Minibinder variants against an APCDD1 domain-containing protein from Comamonadaceae

The target was an APCDD1 domain-containing protein from Comamonadaceae.

Target sequence, possibly a single domain of the protein: MTSIAKLSFSLALLFNLSNGFSQTKPTPVCPTAQTIQAKNLYGQWTVEFTAPPRGLPAKATLELQQHAEYTESLAGTLLRDLNAAPGGVLPGHSPRAQVVGDLEGALLMLDESSNGINLTASWDGKVVEGSCGQTIQGVWKDLSSSAPPNAADVPFTLRQINAW

Starting minibinder sequence: MTKEEQMKEEIIKLVMKVQRYAMFHKIKINALSAKELAKLSIDEIIEFMEENLLSKFSEEDRQMHRAKAQKIIEKYSQ

This is the structural model for those sequences.
């Protein structure tokens, strides 16, 4: 195994033990911007906003999974940390929201809804190179009817806590 | 990239957003991936959106999404 595996990365003579022994092991390589897929994003993520406006909690948890009907898409839930929000939550938003999204190359696009009907925000992010798909940075935009007409985009960072 | 390629990318992003809108509203659609849409011309992508997505929406929602598509086209016509 050792010698042959070094040469051939093999051939998988490994099948039996695949189930516990290494097979070696698919050595899942750290995903890159060119190889990342939506399934690499399934899991629990921390959200941190940079300099958020009053009423946008600076922190949240985002859980992503495969969409139940459209298997190449993402679905999930956002839970805002109200302890990080002096002054409550922005008008048109709620502490719990739903998301649906897609990964196109390294670009993550999420649409957010506080009521499951109207889109209240959008997320445009990019997987950080060298992060093994575990850090995503981008901007959040308030799309609610209460949004100021010239509201600035809010930078965010997602960091994966748990993959599933 | 050319202006036409840039416009096509924006149109594809719009169509992907329209598909996600349908997903939120529990509207059954035959979705295409961005890669599949990229194989179509701009006119074919717009026709796909009209016939396979917007045809299942309310008139108000159809007009909203059409307006967004028209703004993209106008942006690149100057």
């Amino acid at each position: 195994m050792t010698s042959i595996a070094k040469l051939s990365f093999s051939l998988a003579l490994l099948f039996n033990l695949s189930n516990g022994f290494s097979q070696t092991k698919p050595t899942p390589v750290c995903p890159t911007a060119q190889t990342i897929q939506a399934k690499n994003l399934y899991g629990q993520w921390t959200v941190e906003f940079t300099a958020p406006p009053r009423g946008l909690p600076a922190k949240a948890t985002l859980e992503l999974q495969q969409h139940a009907e459209y298997t190449e898409s993402l679905a999930g839930t956002l839970l805002r940390d109200l302890n990080a929000a002096p002054g409550g939550v922005l008008p048109g938003h709620s502490p719990r929201a739903q998301v649906v999204g897609d990964l196109e190359g390294a670009l993550l696009m999420l649409d957010e809804s506080s009521n499951g009907i109207n889109l209240t925000a959008s997320w445009d992010g990019k997987v950080v190179e060298g992060s093994c798909g575990q850090t995503i940075q981008g901007v959040w935009k308030d799309l609610s009817s209460s949004a100021p007409p010239n509201a600035a985009d809010v930078p965010f960072t997602l960091r994966q806590i748990n993959a599933w | 990239m050319t202006k036409e390629e840039q416009m096509k990318e924006e149109i594809i992003k719009l169509v992907m957003k329209v598909q996600r809108y349908a997903m939120f509203h529990k509207i059954k659609i035959n979705a295409l991936s961005a890669k599949e849409l990229a194989k179509l011309s701009i006119d074919e992508i717009i026709e796909f959106m009209e016939e396979n997505l917007l045809s299942k929406f309310s008139e108000e929602d159809r007009q909203m999404h059409r307006a967004k598509a028209q703004k993209i086209i106008e942006k690149y016509s100057q």

All structures and effects on binding described here were computed, and none was measured.

Trial 1 made the change M23->Q in the starting design, which served as the first reference. M23, in the binder's first helix, lay against the target's Y70 and V100. The variant scored far below the reference and was dropped. It could not be placed reliably on the target, so its contacts were unknown, but a polar amide probably suited this aromatic and aliphatic patch much less than methionine did.

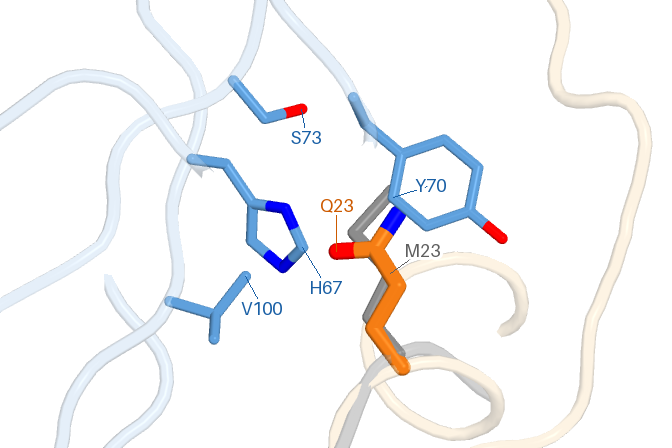
M23->Q laid onto the reference pose, with the old side chain in gray, the new one in orange and target residues H67, Y70, S73 and V100 in blue. Only one of the repeated predictions is pictured each time, with dashes for its possible hydrogen bonds; some don't hold up in repeat predictions, and the text doesn't count them.

Trial 2 introduced A31->P in a binder loop, where alanine touched the target's Y70. The change was predicted to be tolerated, with no clear gain, and was not kept. Proline met Y70 as alanine had, which suggested that the loop could accept a more rigid residue without profiting from it.

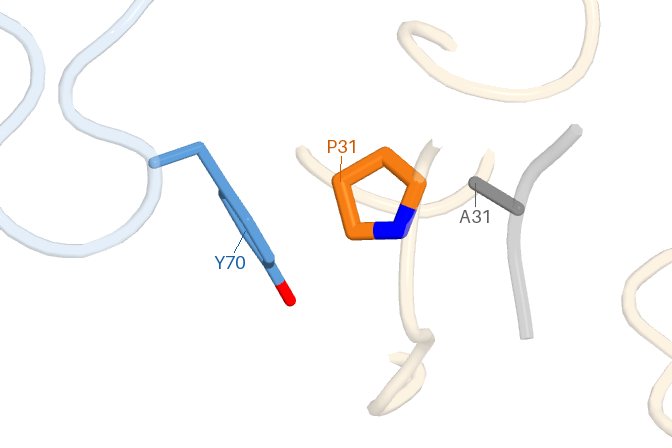
A31->P beside target residue Y70.

In trial 3 the change was H25->Q, in the first helix. The histidine rested on the target's I117 and hydrogen-bonded to its backbone. This variant scored far above the reference and replaced it. Glutamine kept the hydrogen bond but lost the packing, so the contacts did not explain the gain. One possibility was that a flexible amide reached the backbone with less strain than a ring.

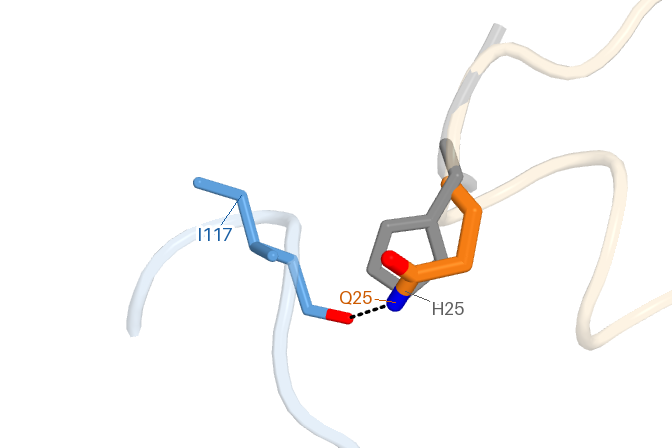
H25->Q beside target residue I117.

Trial 4 added Y21->H to the design carrying Q25. The tyrosine, also in the first helix, had no consistent contact with the target. The change was predicted to be advantageous and was carried forward. H21 hydrogen-bonded to the backbone of the target's I117 and lay against its L119. Elsewhere, the binder's K17, F24 and Q25 gained packing with the target's L119, E112 and I117, respectively. The smaller ring, with its nitrogen donor, may have let the helix settle closer to this target loop.

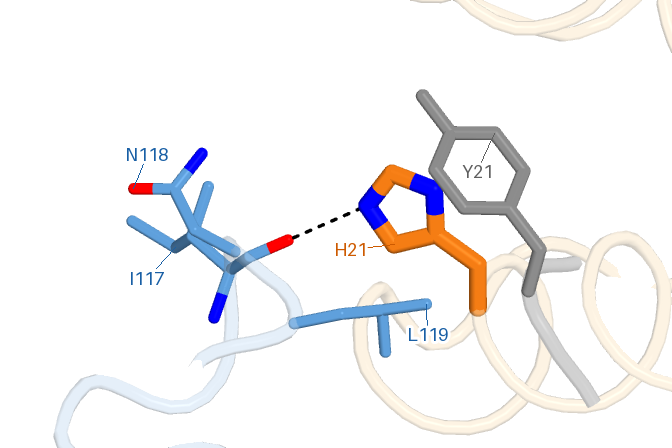
Y21->H with target residues I117, N118 and L119.

Trial 5 tested A31->R, replacing the small loop residue next to the target's Y70 with a long, positively charged one. The variant scored about level with the reference, and alanine stayed. Arginine retained the Y70 contact, hydrogen-bonded to the target's S73 and formed a salt bridge with its D102, while the binder's M23 reached the target's H67. The cost of ordering and desolvating a flexible side chain may have cancelled what these interactions offered.

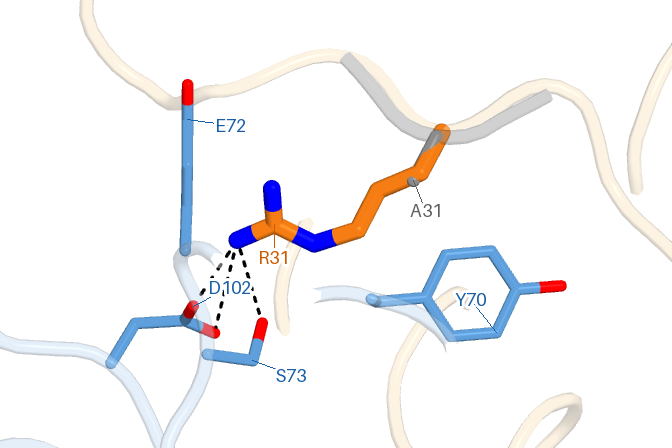
A31->R with target residues Y70, E72, S73 and D102.

Trial 6 made K17->L in the first helix, where lysine formed a salt bridge with the target's D111 and touched its L119. The change was predicted to be damaging and was set aside. Leucine preserved only the L119 contact. The missing charge pair was a plausible cause, at least in this version of the binder.

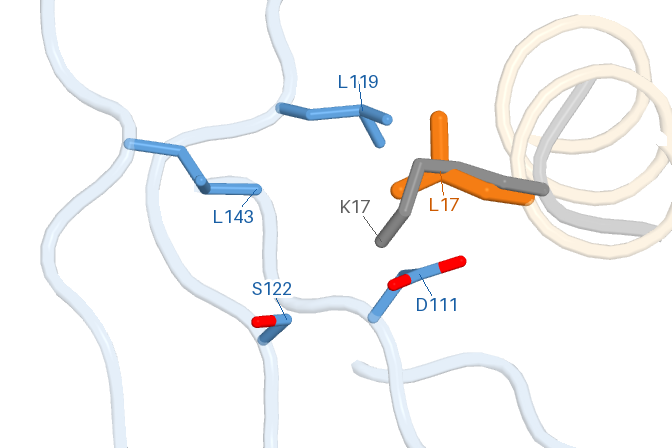
K17->L with target residues D111, L119, S122 and L143.

In trial 7, H21->I replaced the histidine that bonded to the target's I117 backbone and leaned on its L119. The variant scored below the reference, so H21 remained. Isoleucine still met L119, and the binder's M23 and F24 picked up contacts with the target's S73 and G116, respectively. A hydrocarbon side chain cannot make the hydrogen bond, however. Tyrosine had also lacked it, so that bond was the likely basis of the preference for histidine.

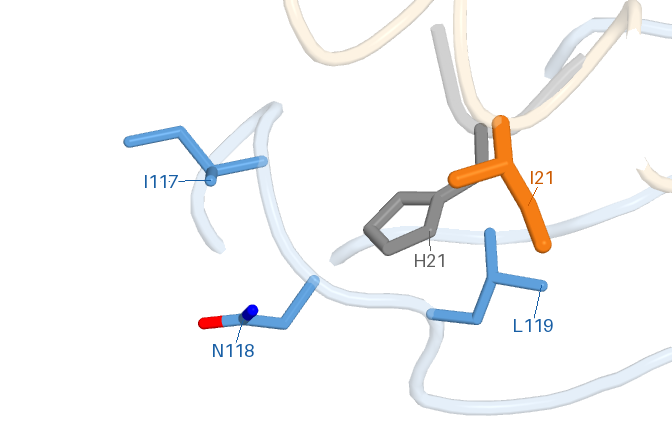
H21->I with target residues I117, N118 and L119.

Trial 8 tried K17->Y, putting an aromatic ring in place of the lysine that paired with the target's D111 and touched its L119. This was predicted to be severely damaging and was not adopted. Tyrosine contacted both residues but made no salt bridge. Although the binder's F24 gained the target's G116, it lost E112; the binder's H21 also lost its bond to the target's I117, and M23 parted from the target's V100. The bulky ring appeared to disturb the seating of the helix well beyond its own position.

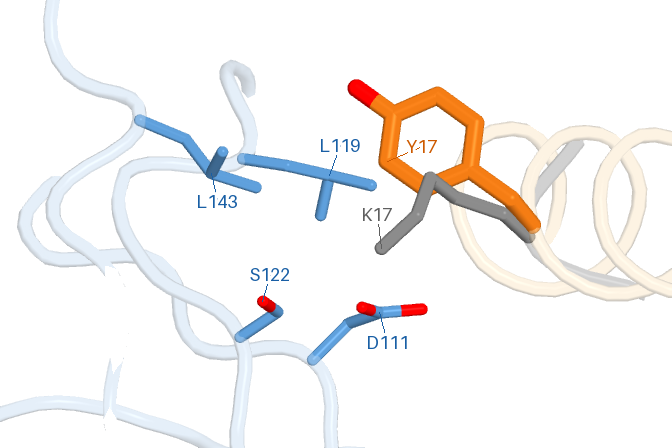
K17->Y with target residues D111, L119, S122 and L143.

Trial 9 made F24->P in the first helix. The phenylalanine lay across the target's strand residues Q98, V99, V100, D111, E112 and S113, and reached L119 in the adjoining loop. The variant scored far below the reference and was discarded. No dependable bound arrangement emerged. Proline removed the large aromatic surface and, having no backbone amide hydrogen, may also have distorted the helix.

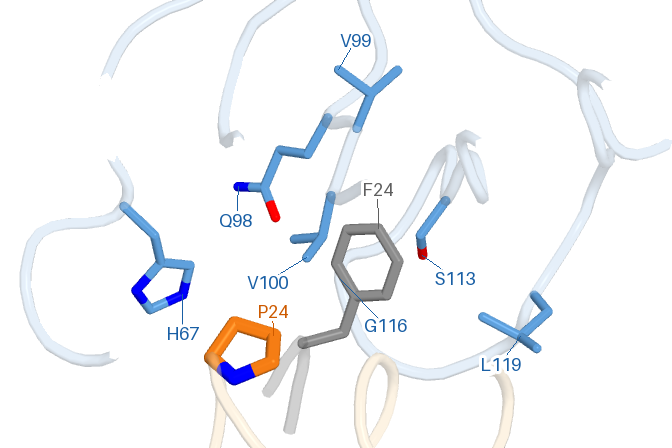
F24->P laid onto the reference pose, with target residues including Q98, V99, V100, S113 and L119.

Trial 10 tested F24->A, trading the same ring on the target's strands for a methyl group. The change was predicted to be highly damaging, and F24 was retained. Again the binder's placement was uncertain. Because alanine suits helices well, this result pointed to loss of the ring as sufficient to undermine the modelled interface.

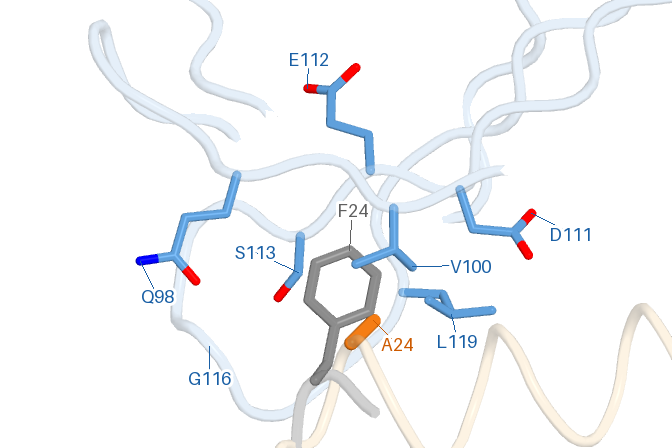
F24->A with target residues Q98, V100, D111, E112, S113, G116 and L119.

Trial 11 introduced R20->H in the first helix. Arginine lay along the target's V100, G101 and D111 and formed salt bridges with its D102 and D111. The variant scored above the reference and took its place. Histidine kept the same packing partners and made hydrogen bonds to both aspartates. The binder's M16 now also touched the target's M109, and the binder's K17 reached the target's L143. A compact side chain that still engaged both acids may have allowed a closer fit, outweighing the loss of the salt bridges.

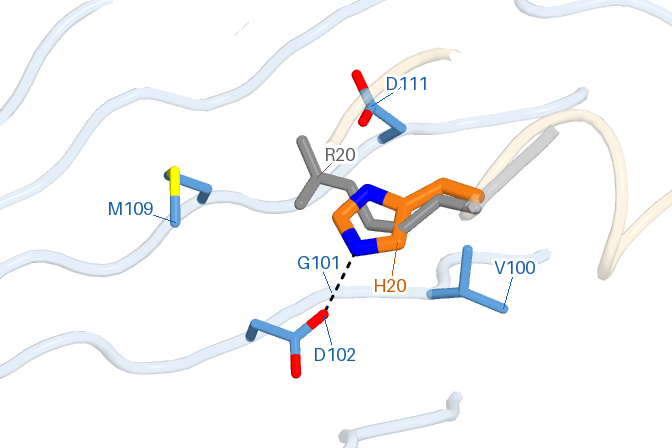
R20->H with target residues V100, G101, D102, M109 and D111.

Trial 12 applied F24->K to the reference now carrying H20, H21 and Q25. Here the ring contacted the target's Q98 to V100, D111 to S113, G116 and L119. The lysine variant scored far below the reference and was not pursued. It gave no trustworthy model of the complex. Despite the acidic residues nearby, a slender charged chain was apparently no substitute for a broad nonpolar face.

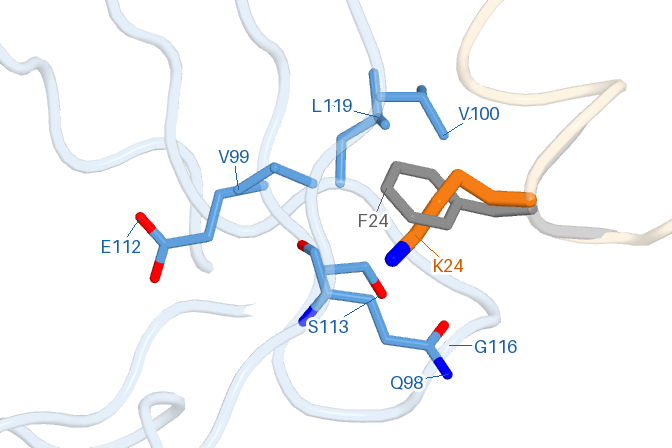
F24->K laid onto the reference pose, with target residues including Q98, V100, E112, S113 and L119.

In trial 13 the change was H20->Y. Histidine sat against the target's V100, G101 and D111 and hydrogen-bonded to its D102 and D111. Tyrosine was predicted to be damaging, and H20 stayed. The new ring kept that packing, added packing with D102 and bonded to both its side chain and its backbone, but made no hydrogen bond to D111. The binder's M16 lost the target's D102 and M109, and the binder's K17 lost the target's L119. The longer ring probably held this part of the helix away from the surface.

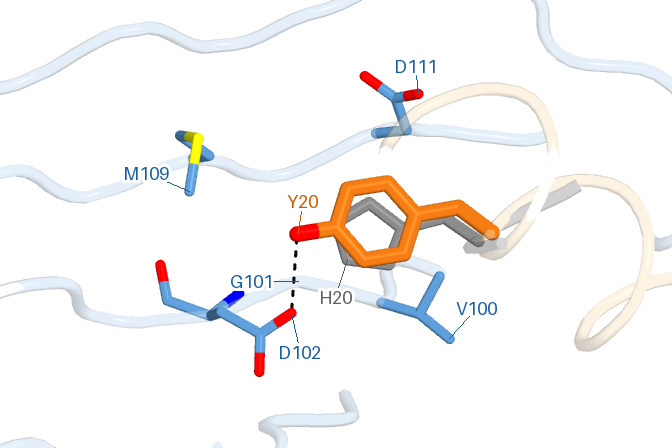
H20->Y with target residues V100, G101, D102, M109 and D111.

Trial 14 made I27->Y in the binder loop after the first helix, where isoleucine only grazed the target's Y70. The change was predicted to be tolerated but left the reference as it was. Y27 made a hydrogen bond to Y70 through its own backbone, while the binder's Q25 lost its packing against the target's I117. The new ring found no partner, which may explain why it mattered so little.

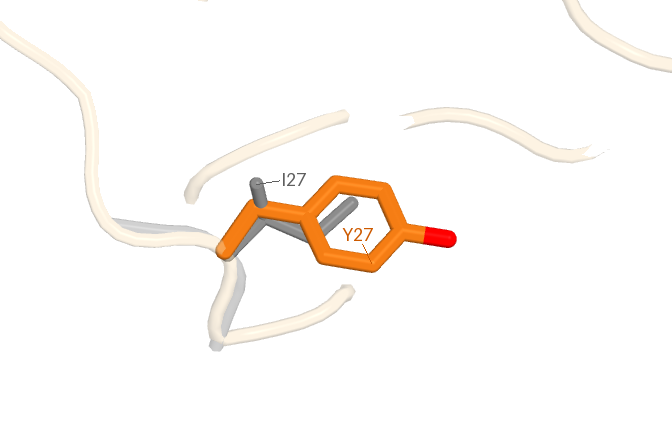
I27->Y, with no target residue near enough to be drawn.

Trial 15 returned to K17->L, this time with H20 in the binder. Lysine paired with the target's D111 and touched its L119 and L143. The variant scored about the same as the reference, which kept K17. Leucine lay against D111 and L119, whereas in trial 6 it had met only L119. Histidine in place of arginine, one helical turn away, may have made room for packing that offset the lost salt bridge. The same change thus had different predicted effects depending on its neighbor.

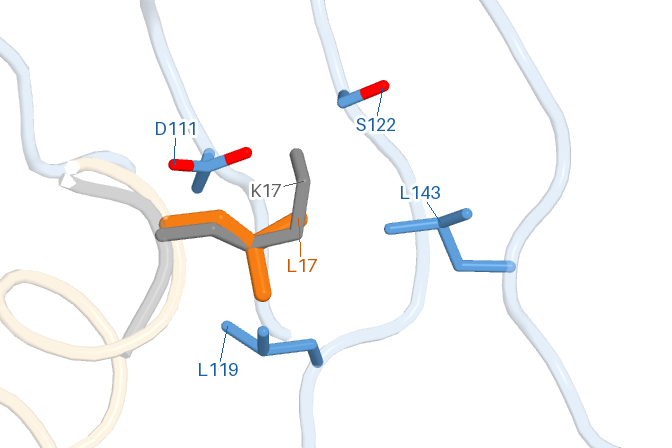
K17->L with target residues D111, L119, S122 and L143.

Trial 16 tested H20->K at the residue that covered the target's V100 and G101 and linked its D102 and D111. The change was predicted to be strongly damaging and was rejected. The binder had no reliable position on the target, leaving no contacts to interpret. Since arginine had been accommodated here, positive charge alone seemed insufficient. Arginine and histidine both offer a flat group with separate nitrogens, which may span the aspartates better than lysine's lone amine.

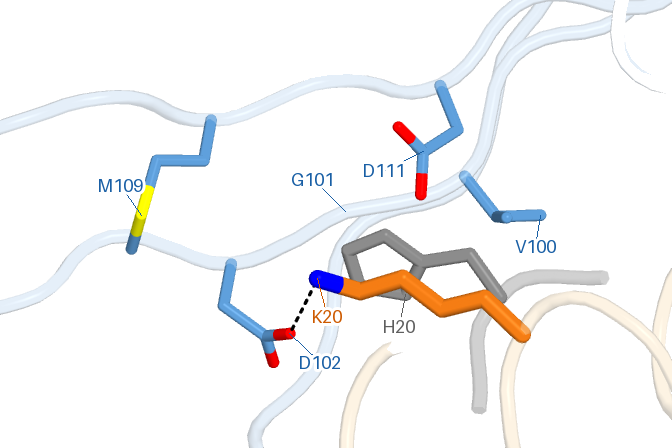
H20->K laid onto the reference pose, with target residues V100, G101, D102, M109 and D111.

Trial 17 repeated F24->A in the binder carrying H20, where the phenylalanine spanned the target's strands around V100 and D111 and its loop residues G116 and L119. The variant scored far below the reference and was dropped. The modelled binder shifted, alanine made no lasting contact, and the binder's K17 lost the target's L143. The ring appeared to anchor the helix whether position 20 held arginine or histidine.

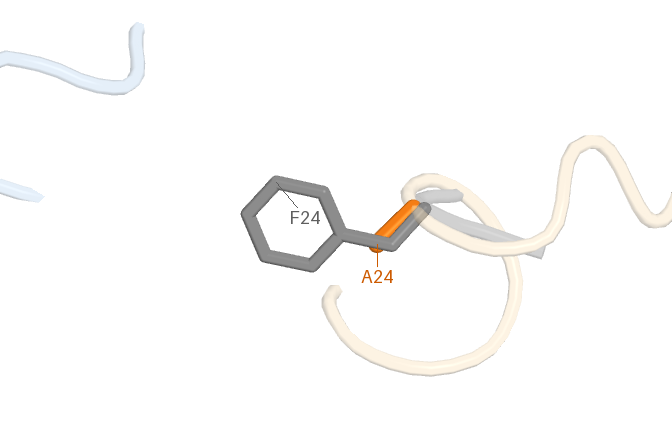
F24->A with the reference binder laid onto the variant's pose and no target residue near enough to be drawn.

Trial 18 made K17->M, replacing the lysine that formed a salt bridge with the target's D111 and lay against its L119 and L143. Methionine was predicted to be tolerated, without an advantage, and the reference was unchanged. Like leucine in trial 15, it contacted D111 and L119. This supported the inference that, alongside H20, a medium-sized nonpolar side chain could stand in for lysine.

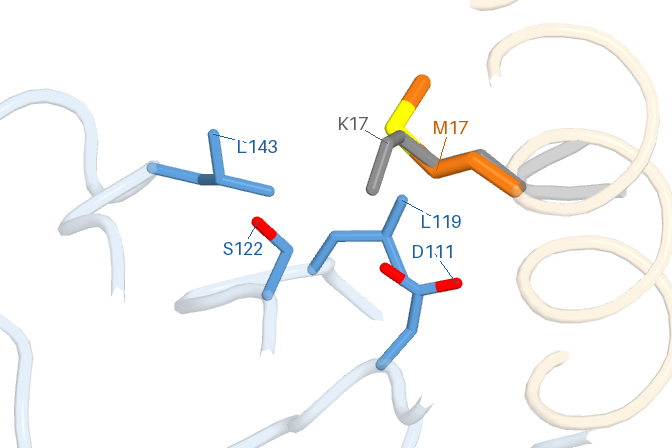
K17->M with target residues D111, L119, S122 and L143.

The best design overall was the reference established in trial 11, which combined R20->H, Y21->H and H25->Q. It scored far above the starting design, and its interface was predicted with confidence.

Final sequence: MTKEEQMKEEIIKLVMKVQHHAMFQKIKINALSAKELAKLSIDEIIEFMEENLLSKFSEEDRQMHRAKAQKIIEKYSQ

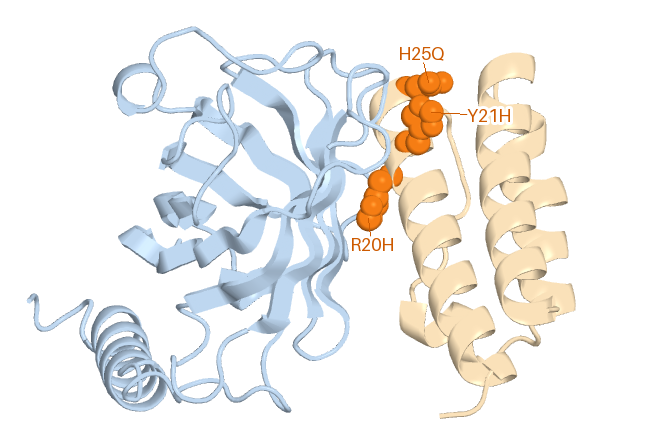
The whole final complex, with the target in pale blue, the binder in pale orange and the side chains that differ from the start as orange spheres.

The predictions favored a binder whose first helix lay across the target's strands and the loop around I117, with positions 20, 21, 23, 24 and 25 carrying the interface. Position 24 called for the broad ring of phenylalanine, and position 23 for nonpolar methionine against the target's Y70. Compact or flexible hydrogen-bonding side chains did best around them: histidine at 20 to link the target's D102 and D111, and histidine at 21 with glutamine at 25 to engage the backbone of its I117. Lysine suited binder position 17, although leucine or methionine served about equally once H20 was present.

Toward the edge of the site, binder positions 27 and 31 accepted the changes tried without benefit. The binder's M16, K28, I29, A34 and K35 also contacted the target but were never varied, so their preferences remained unknown. The predictions argued against proline, alanine or lysine at binder position 24, glutamine at 23, lysine or tyrosine at 20, tyrosine at 17, and side chains at 21 that gave up the hydrogen bond to the target's backbone.